# A nanobody against Paragonimus actin depolymerizing factor

The target is actin depolymerizing factor from the fluke Paragonimus, possibly just one domain of it. The site combines a helix face, the N-terminal loop and a short turn leading into a strand.

Target sequence: MASGIKANDHCFEVYNDIKRKRKYLYAIFKIVAADIVVDKTSDPGATFDDFFEDMKQRTESGCYAVLDFSAPGISGSHLVFTSWICDSLPVKTKMLYASSKDAFRRALDGIKFHIQASDLSEISLPSMTSAALVALNLHPIS

Starting nanobody: QVQLVESGGGLVQAGGSLRLSCAASGSTSRILITGWYRQAPGKQRELVAAIARDGLIEYADSVKGRFTLSRDNAKNTVYLQMNSLKPEDTAVYYCNVDAAEEYWGQGTQVTVSS

Backbone model:
């Protein structure tokens, strides 16, 4: 599958600012005219709740995100790639994001795990913590 | 710029088959999704079937099991095989391409007589 979708240089600049500098907690990306572009970077002091709210606001558009994820019970923080494709989106929009996901994610070196969410509950803190534990081969502490 | 040429429409009796073709030319390297839409008189244009660059295919529920979408990348052509046609399938069928811009074909008439 040759890449038909392209992420602009700014996407990689923002990603590296998260990965290397921890400048942002998260960034959100969108597809415009067959290009992946930065939609939003997190504000200073952003929290997971800010991330969740930003993803919730994109329920009717879809998006990708990179988050420097941390949670109780998990050592350190880990880069997670999220594809937010709500089931209620138009079919063509779902196809666009679903078919472009792997090309973009693979270009982001250092992603620890990825999530494809079709419902908002799948990007909740508990759900993402569970996904992180699986990806890190850890068991939840009861 | 992308140009689209549809062919294969026509008149067929219920239960019959037709095969539509959509040949794309021009700047085809950035095509992400190619699909077929249809519009019956007095109705909104609706998606029939679409194929993404990575091979993902989606069908409208009303055509699943009867219509098959396929692609020949060497010819930049997408085919819609329409089997077990019903009078309700009567419409103008449009090829659609989503790239940097959206492109539409001129449409081809499909008429299914009862």
């Amino acid at each position: 599958m040759a890449s038909g979708i392209k992420a602009n240089d700014h996407c990689f600049e923002v990603y590296n600012d998260i990965k290397r500098k921890r400048k942002y907690l998260y960034a959100i990306f969108k597809i415009v005219a067959a290009d992946i572009v930065v939609d939003k970077t997190s504000d200073p002091g952003a929290t997971f709740d800010d991330f969740f709210e930003d993803m919730k606001q994109r329920t009717e558009s879809g998006c990708y995100a990179v988050l420097d994820f941390s949670a109780p019970g998990i050592s350190g923080s880990h880069l997670v790639f999220t594809s937010w494709i709500c089931d209620s989106l138009p079919v063509k929009t779902k196809m666009l994001y679903a078919s472009s996901k792997d090309a973009f994610r693979r270009a982001l070196d250092g992603i620890k795990f990825h999530i494809q969410a079709s419902d908002l509950s799948e990007i909740s803190l508990p759900s993402m913590t569970s996904a992180a534990l699986v990806a890190l081969n850890l068991h939840p502490i009861s | 710029q992308v140009q689209l040429v549809e062919s294969g429409g026509g008149l067929v009796q219920a239960g019959g088959s037709l095969r539509l073709s959509c040949a794309a030319s021009g700047s085809t390297s950035r095509i992400l999704i190619t699909g077929w839409y249809r519009q019956a008189p007095g109705k909104q244009r609706e998606l029939v079937a679409a194929i993404a660059r990575d091979g993902l295919i989606e069908y409208a529920d009303s055509v699943k099991g009867r219509f098959t979408l396929s692609r020949d990348n060497a010819k930049n052509t997408v085919y819609l095989q329409m089997n077990s046609l019903k009078p309700e399938d009567t419409a103008v069928y449009y090829c659609n391409v989503d790239a940097a811009e959206e492109y539409w074909g001129q449409g081809t008439q499909v008429t299914v007589s009862s």

Every structure and binding effect described here is computed, not measured. Numbering runs sequentially along each chain rather than following an antibody scheme. All edits are to the binder, and each mutant is made from, and compared with, the current lead, initially the starting nanobody.

## CDR2 and CDR1 around the rim

The first mutant has asparagine in place of Asp54, which rests against target Ser99, and leucine in place of Ile57, which has no steady target contact. Is this pair harmful or helpful to the complex?

Prediction: Helpful, and the mutant becomes the current lead. Asn54 still meets Ser99, Leu57 stays out of contact, and binder Ala100 now reaches target Ala33. The contacts do not reveal which edit matters.

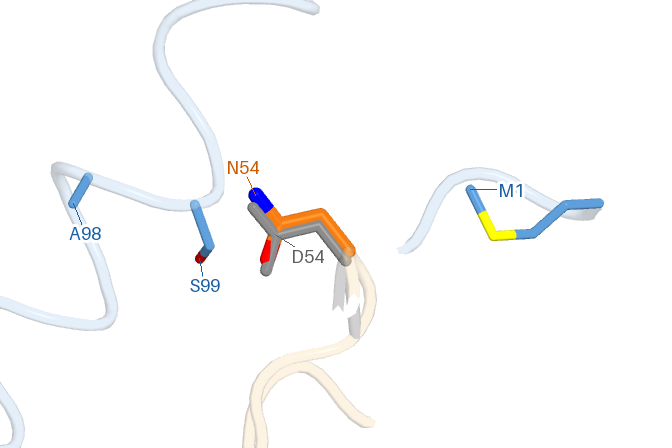
Asparagine in place of Asp54 near target Met1, Ala98 and Ser99, with the old side chain gray, the new one orange and target residues blue. Throughout, dashed lines are the polar contacts of just the one model drawn; only those that persist from model to model count as bonds in the text.

Binder Arg30 hydrogen-bonds to the target backbone at Gly4 and Ala34, lies against Ala34 and the like-charged Lys6, and forms a salt bridge with Asp35. Would serine in place of Arg30 be worth keeping?

Prediction: No, binding declines, and arginine stays. Ser30 has no lasting contact, while binder Leu32 loses target Ala34 and binder Ala100 loses target Ala33. Serine is probably too short to span these target segments, and it has no charge to offer Asp35.

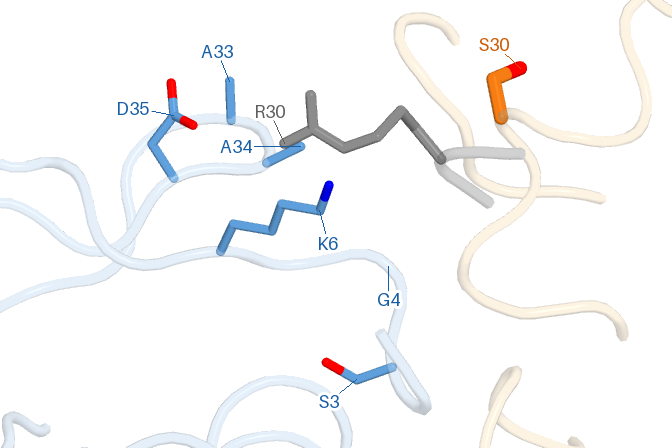
Serine in place of Arg30, with target Gly4, Lys6, Ala34 and Asp35.

## The helix face and its neighboring loops

Binder Leu56 touches target Met95, while binder Asp98 lies against target Lys92 and forms a salt bridge with it. Briefly: what do methionine in place of Leu56 and leucine in place of Asp98 do to binding?

Prediction: They improve it, and both join the current lead. Met56 reaches target Ala98 as well as Met95, and Leu98 touches target Lys92 and Leu96. Wider nonpolar coverage of the helix may outweigh the lost salt bridge, though neither edit is tested alone.

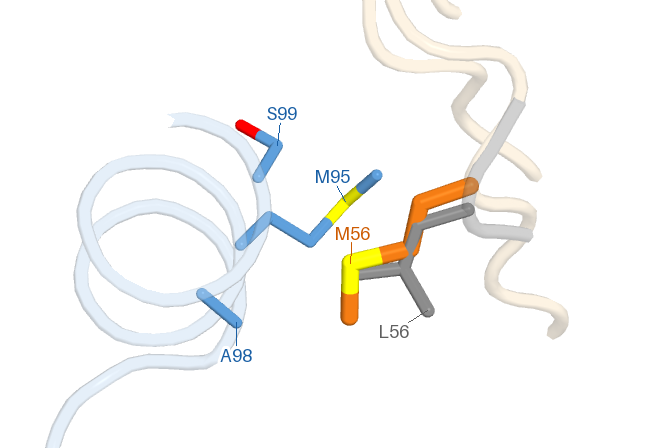
Methionine in place of Leu56, with target Met95, Ala98 and Ser99.

Binder Arg53 sits against target Gly4. Does tyrosine in place of Arg53 reduce affinity?

Prediction: No, it raises it, and Tyr53 is carried forward. The tyrosine covers target Ser3 as well as Gly4. A flat ring plausibly suits the exposed backbone around a glycine better than a flexible, charged chain does.

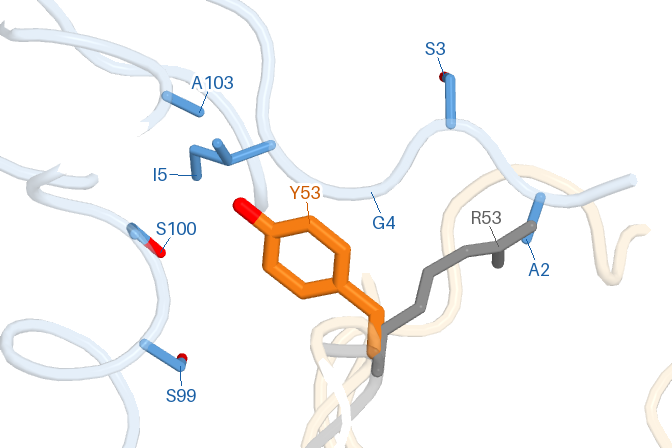
Tyrosine in place of Arg53, with target Ser3, Gly4 and Ser99.

In the current lead, Asn54 touches target Ser99 and hydrogen-bonds to its backbone, and Ala100 touches target Ala33. Does a mutant with aspartate in place of Asn54 and valine in place of Ala100 retain less affinity?

Prediction: Yes, far less, so it is dropped. Asp54 keeps the contact but not the hydrogen bond, and Val100 only grazes target Ala33 and Ala34. Binder Arg30 loses its packing against target Lys6 and Ala34, and binder Leu98 leaves target Lys92. This mutant alone cannot separate the two edits.

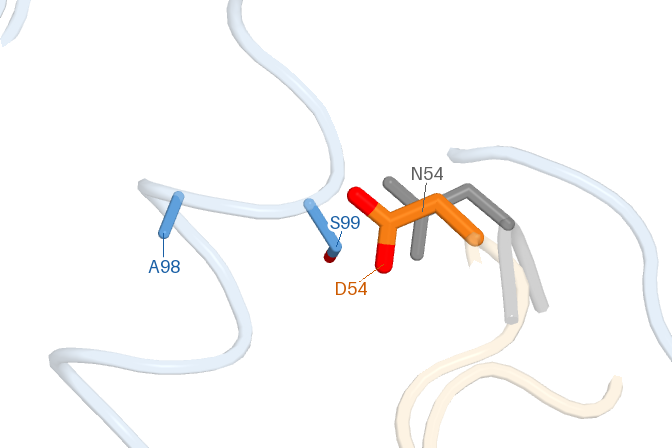
Aspartate in place of Asn54, with target Ala98 and Ser99.

Aspartate in place of Asn54, the partner of target Ser99, now comes with tryptophan in place of Glu58, which lies across target Val91 and Met95. Is this combination harmful or helpful?

Prediction: Neither; it is roughly neutral and is not adopted. Trp58 covers the same residues, Asp54 again lacks the hydrogen bond, and binder Ile33 and Leu47 pick up target Lys92. Unless the edits offset each other, both are tolerated, which casts suspicion on Val100 in the previous mutant.

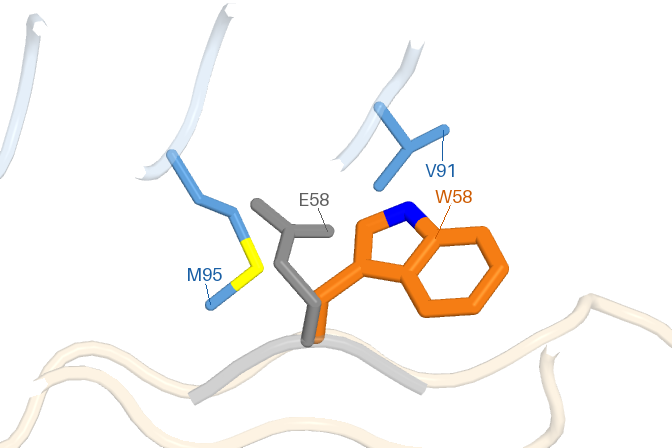
Tryptophan in place of Glu58, with target Val91 and Met95.

## The N-terminal loop and the CDR3 edge

Binder Leu32 nestles among target Gly4, Ile5, Ala34 and Leu96, and binder Tyr53 covers target Ser3 and Gly4. Would asparagine in place of Leu32 and aspartate in place of Tyr53 be worth keeping?

Prediction: No, binding declines sharply. Asn32 loses Ala34, and Asp53 trades the ring's packing for a hydrogen bond to the Gly4 backbone. Binder Arg30 and Ala100 also lose contacts. A polar amide in a greasy hollow and the missing ring could each contribute.

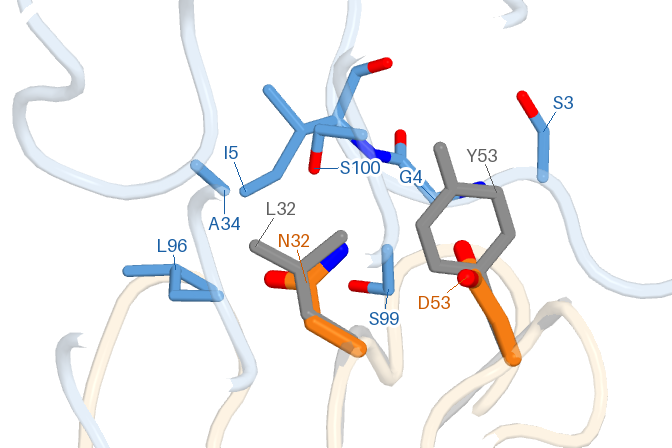
Asparagine in place of Leu32 and aspartate in place of Tyr53, with target Ser3, Gly4, Ile5, Ala34 and Leu96.

Binder Glu102 forms a salt bridge with target Lys92, while Tyr53 lies on target Ser3 and Gly4. Briefly: how do asparagine in place of Tyr53 and valine in place of Glu102 affect binding?

Prediction: They impair it severely, and both are discarded. The mutant finds no reliable binding position, so no new contacts can be described. Losing the ring, the charge pair or both may be responsible.

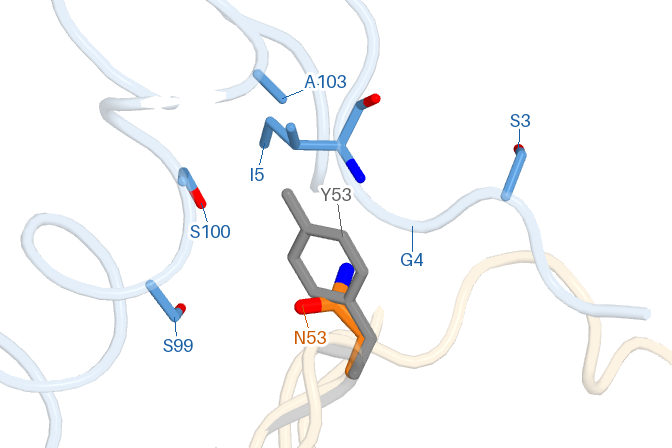
Asparagine in place of Tyr53, overlaid on the current lead's pose, with target Ser3, Gly4 and Ser99.

Binder Ala100 touches target Ala33. Does valine in place of Ala100, on its own, reduce affinity?

Prediction: Yes, greatly, so alanine stays. Val100 merely brushes Ala33 and Ala34, and binder Arg30 again loses its packing against target Lys6 and Ala34. The branched side chain probably disturbs a close fit, and this edit is enough to account for the earlier decline alongside Asp54.

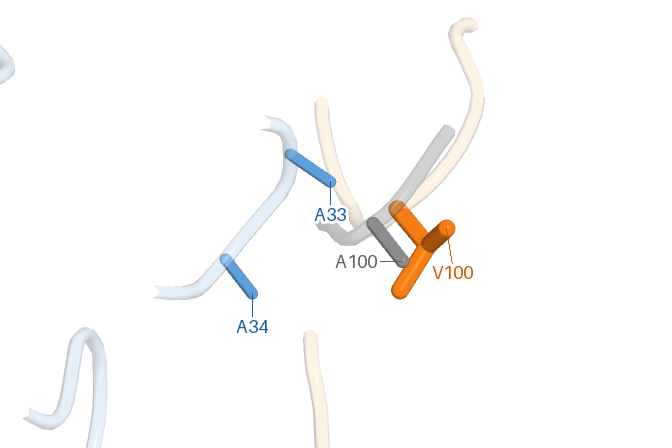
Valine in place of Ala100, with target Ala33 and Ala34.

## CDR1 and CDR2 between loop and helix

Binder Ser29 makes a backbone-to-backbone hydrogen bond with target Ser3. Does the mutant with phenylalanine in place of Ser29 retain less affinity?

Prediction: No, it retains about the same, and the current lead stands. Phe29 has no steady target contact, suggesting that the hydrogen bond is dispensable.

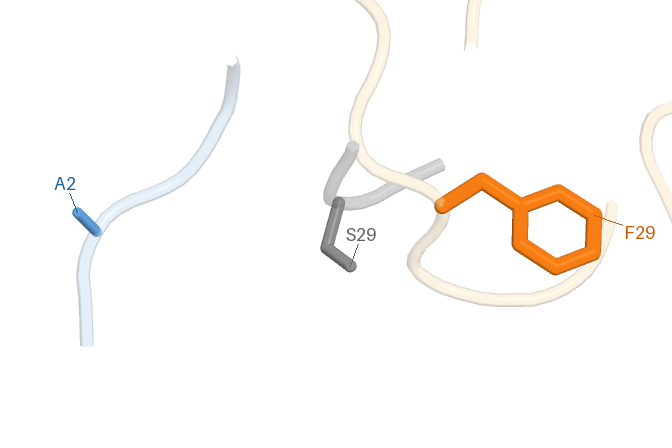
Phenylalanine in place of Ser29, with target Ala2.

Binder Ile51 only grazes target Met95. Is proline in place of Ile51 harmful or helpful?

Prediction: Very harmful, and it is rejected. No dependable complex emerges. So faint a contact cannot explain this; more likely proline, with its rigid ring and missing backbone NH, distorts the base of CDR2.

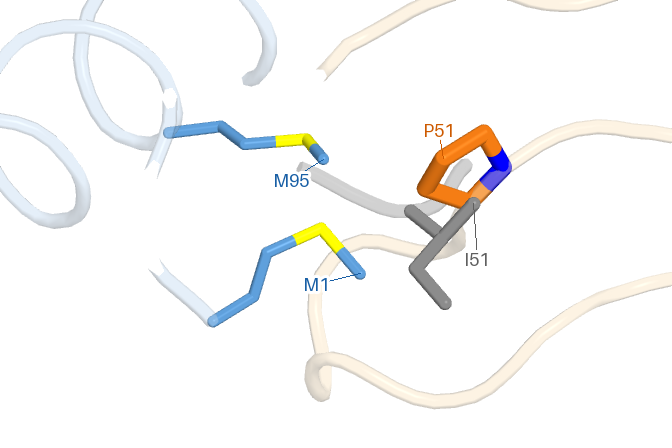
Proline in place of Ile51, with target Met1 and Met95.

Binder Ile33 rests on target Met95 and Leu96. Would glutamate in place of Ile33 be worth keeping?

Prediction: No, binding falls steeply. Glu33 still touches Met95 but trades packing on Leu96 for a hydrogen bond to its backbone. That probably fails to repay the cost of burying an acidic group against a nonpolar patch.

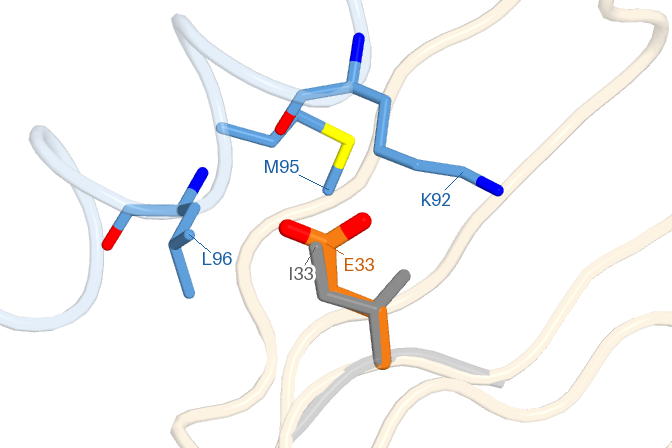
Glutamate in place of Ile33, with target Lys92, Met95 and Leu96.

Binder Leu32 fills the space among target Gly4, Ile5, Ala34 and Leu96. Briefly: what does phenylalanine in place of Leu32 do to binding?

Prediction: It impairs it, so leucine remains. Phe32 keeps those partners and binder Tyr53 gains a hydrogen bond to the target Ser99 backbone. However, binder Arg30 loses its salt bridge to target Asp35 and its packing against Lys6 and Ala34. The bulkier ring seems to displace this neighbor.

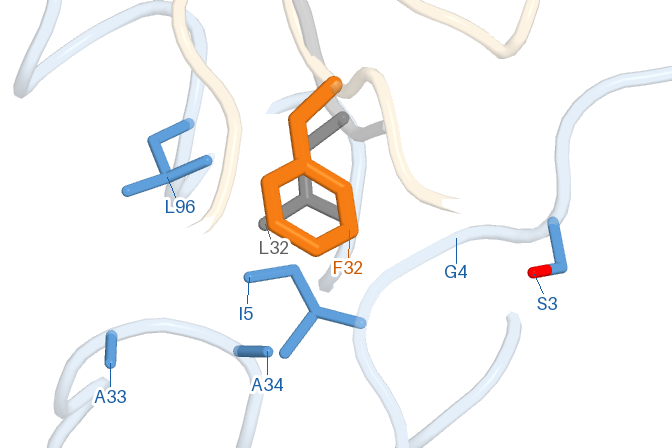
Phenylalanine in place of Leu32, with target Gly4, Ile5, Ala34 and Leu96.

Binder Ile51 skims target Met95, and binder Glu58 spans target Val91 and Met95. Do leucine in place of Ile51 and valine in place of Glu58 reduce affinity?

Prediction: No, they leave it about as it is, and neither is kept. Leu51 also skims Met95, while Val58 keeps Met95 but loses Val91. Position 51 apparently accepts a similar aliphatic residue, and position 58 again looks permissive.

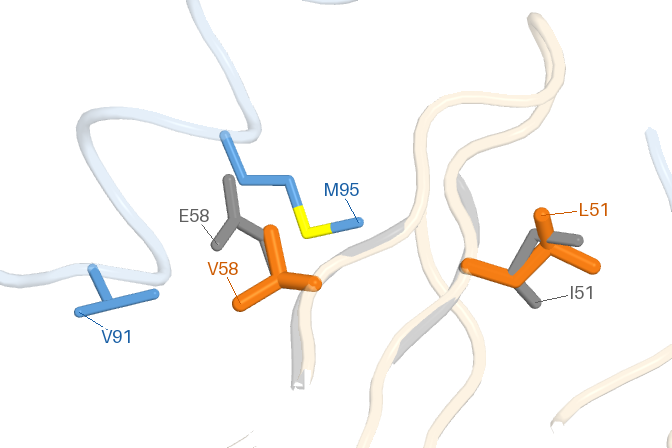
Valine in place of Glu58 and leucine in place of Ile51, with target Val91 and Met95.

## CDR1 at the turn and strand

In the current lead, Arg30 still engages target Gly4, Lys6, Ala34 and Asp35. With Tyr53, Met56 and Leu98 now present, does the mutant with serine in place of Arg30 retain less affinity?

Prediction: Yes, it retains less, and is set aside. Ser30 again falls out of contact, and binder Leu32 and Ala100 lose target Ala34 and Ala33, respectively. New contacts, including a hydrogen bond from binder Tyr53 to target Ser100, apparently cannot compensate.

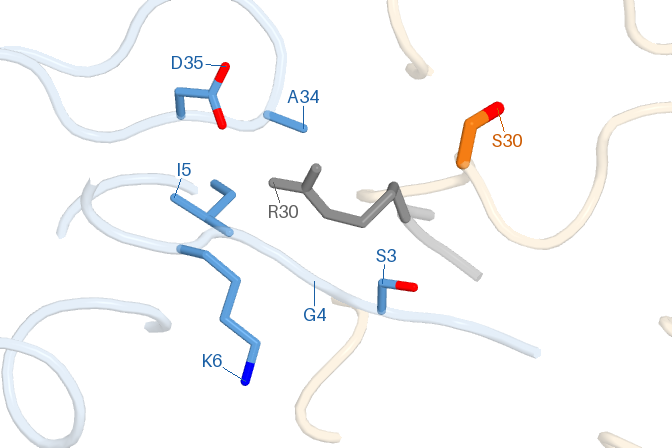
Serine in place of Arg30, with target Gly4, Lys6, Ala34 and Asp35.

Binder Arg30 links target Gly4 to Ala34 and Asp35, and binder Leu32 sits among target Gly4, Ile5, Ala34 and Leu96. Are isoleucine in place of Arg30 and phenylalanine in place of Leu32 harmful or helpful?

Prediction: Very harmful, so neither is adopted. Ile30 touches only target Ser3, while Phe32 keeps leucine's partners. Binder Leu98 loses target Lys92, and binder Ala100 loses target Ala33. The drop exceeds that with Phe32 alone, suggesting that a nonpolar side chain cannot replace arginine's polar bonds.

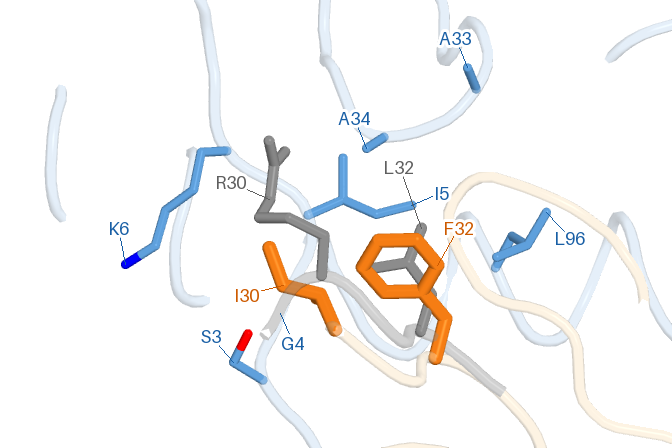
Isoleucine in place of Arg30 and phenylalanine in place of Leu32, with target Ser3, Gly4, Ile5, Ala34 and Leu96.

## What this target wants

The best design overall carries Tyr53, Asn54, Met56, Leu57 and Leu98. It is predicted to bind far better than the starting nanobody, with a confidently modelled interface.

Final nanobody: QVQLVESGGGLVQAGGSLRLSCAASGSTSRILITGWYRQAPGKQRELVAAIAYNGMLEYADSVKGRFTLSRDNAKNTVYLQMNSLKPEDTAVYYCNVLAAEEYWGQGTQVTVSS

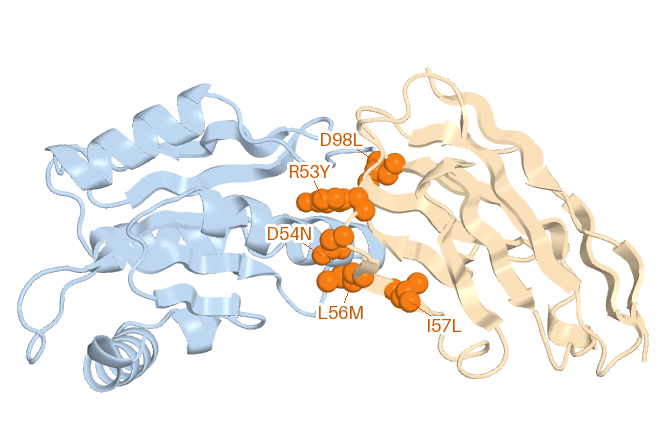
The final complex, with the target pale blue, the binder pale orange and side chains that differ from the start as orange spheres.

At the target's N-terminal loop and turn, the predictions favor a long, positive Arg30 reaching target Asp35, a medium-sized nonpolar Leu32, an aromatic Tyr53 over target Ser3 and Gly4, and a small Ala100 beside target Ala33.

On the helix, they favor nonpolar cover for target Met95 and Leu96, supplied by binder Ile33 and, as a pair, Met56 and Leu98. Binder Tyr37, Asn96 and Glu102 give target Lys92 polar partners, although their separate contributions are untested. Binder positions 29, 54 and 58 appear more forgiving.

The predictions argue against giving up the binder's arginine at 30, adding bulk at 32 or 100, burying an acid at 33 or putting proline at 51. They also disfavor small polar residues at 53, though these appear only alongside other edits.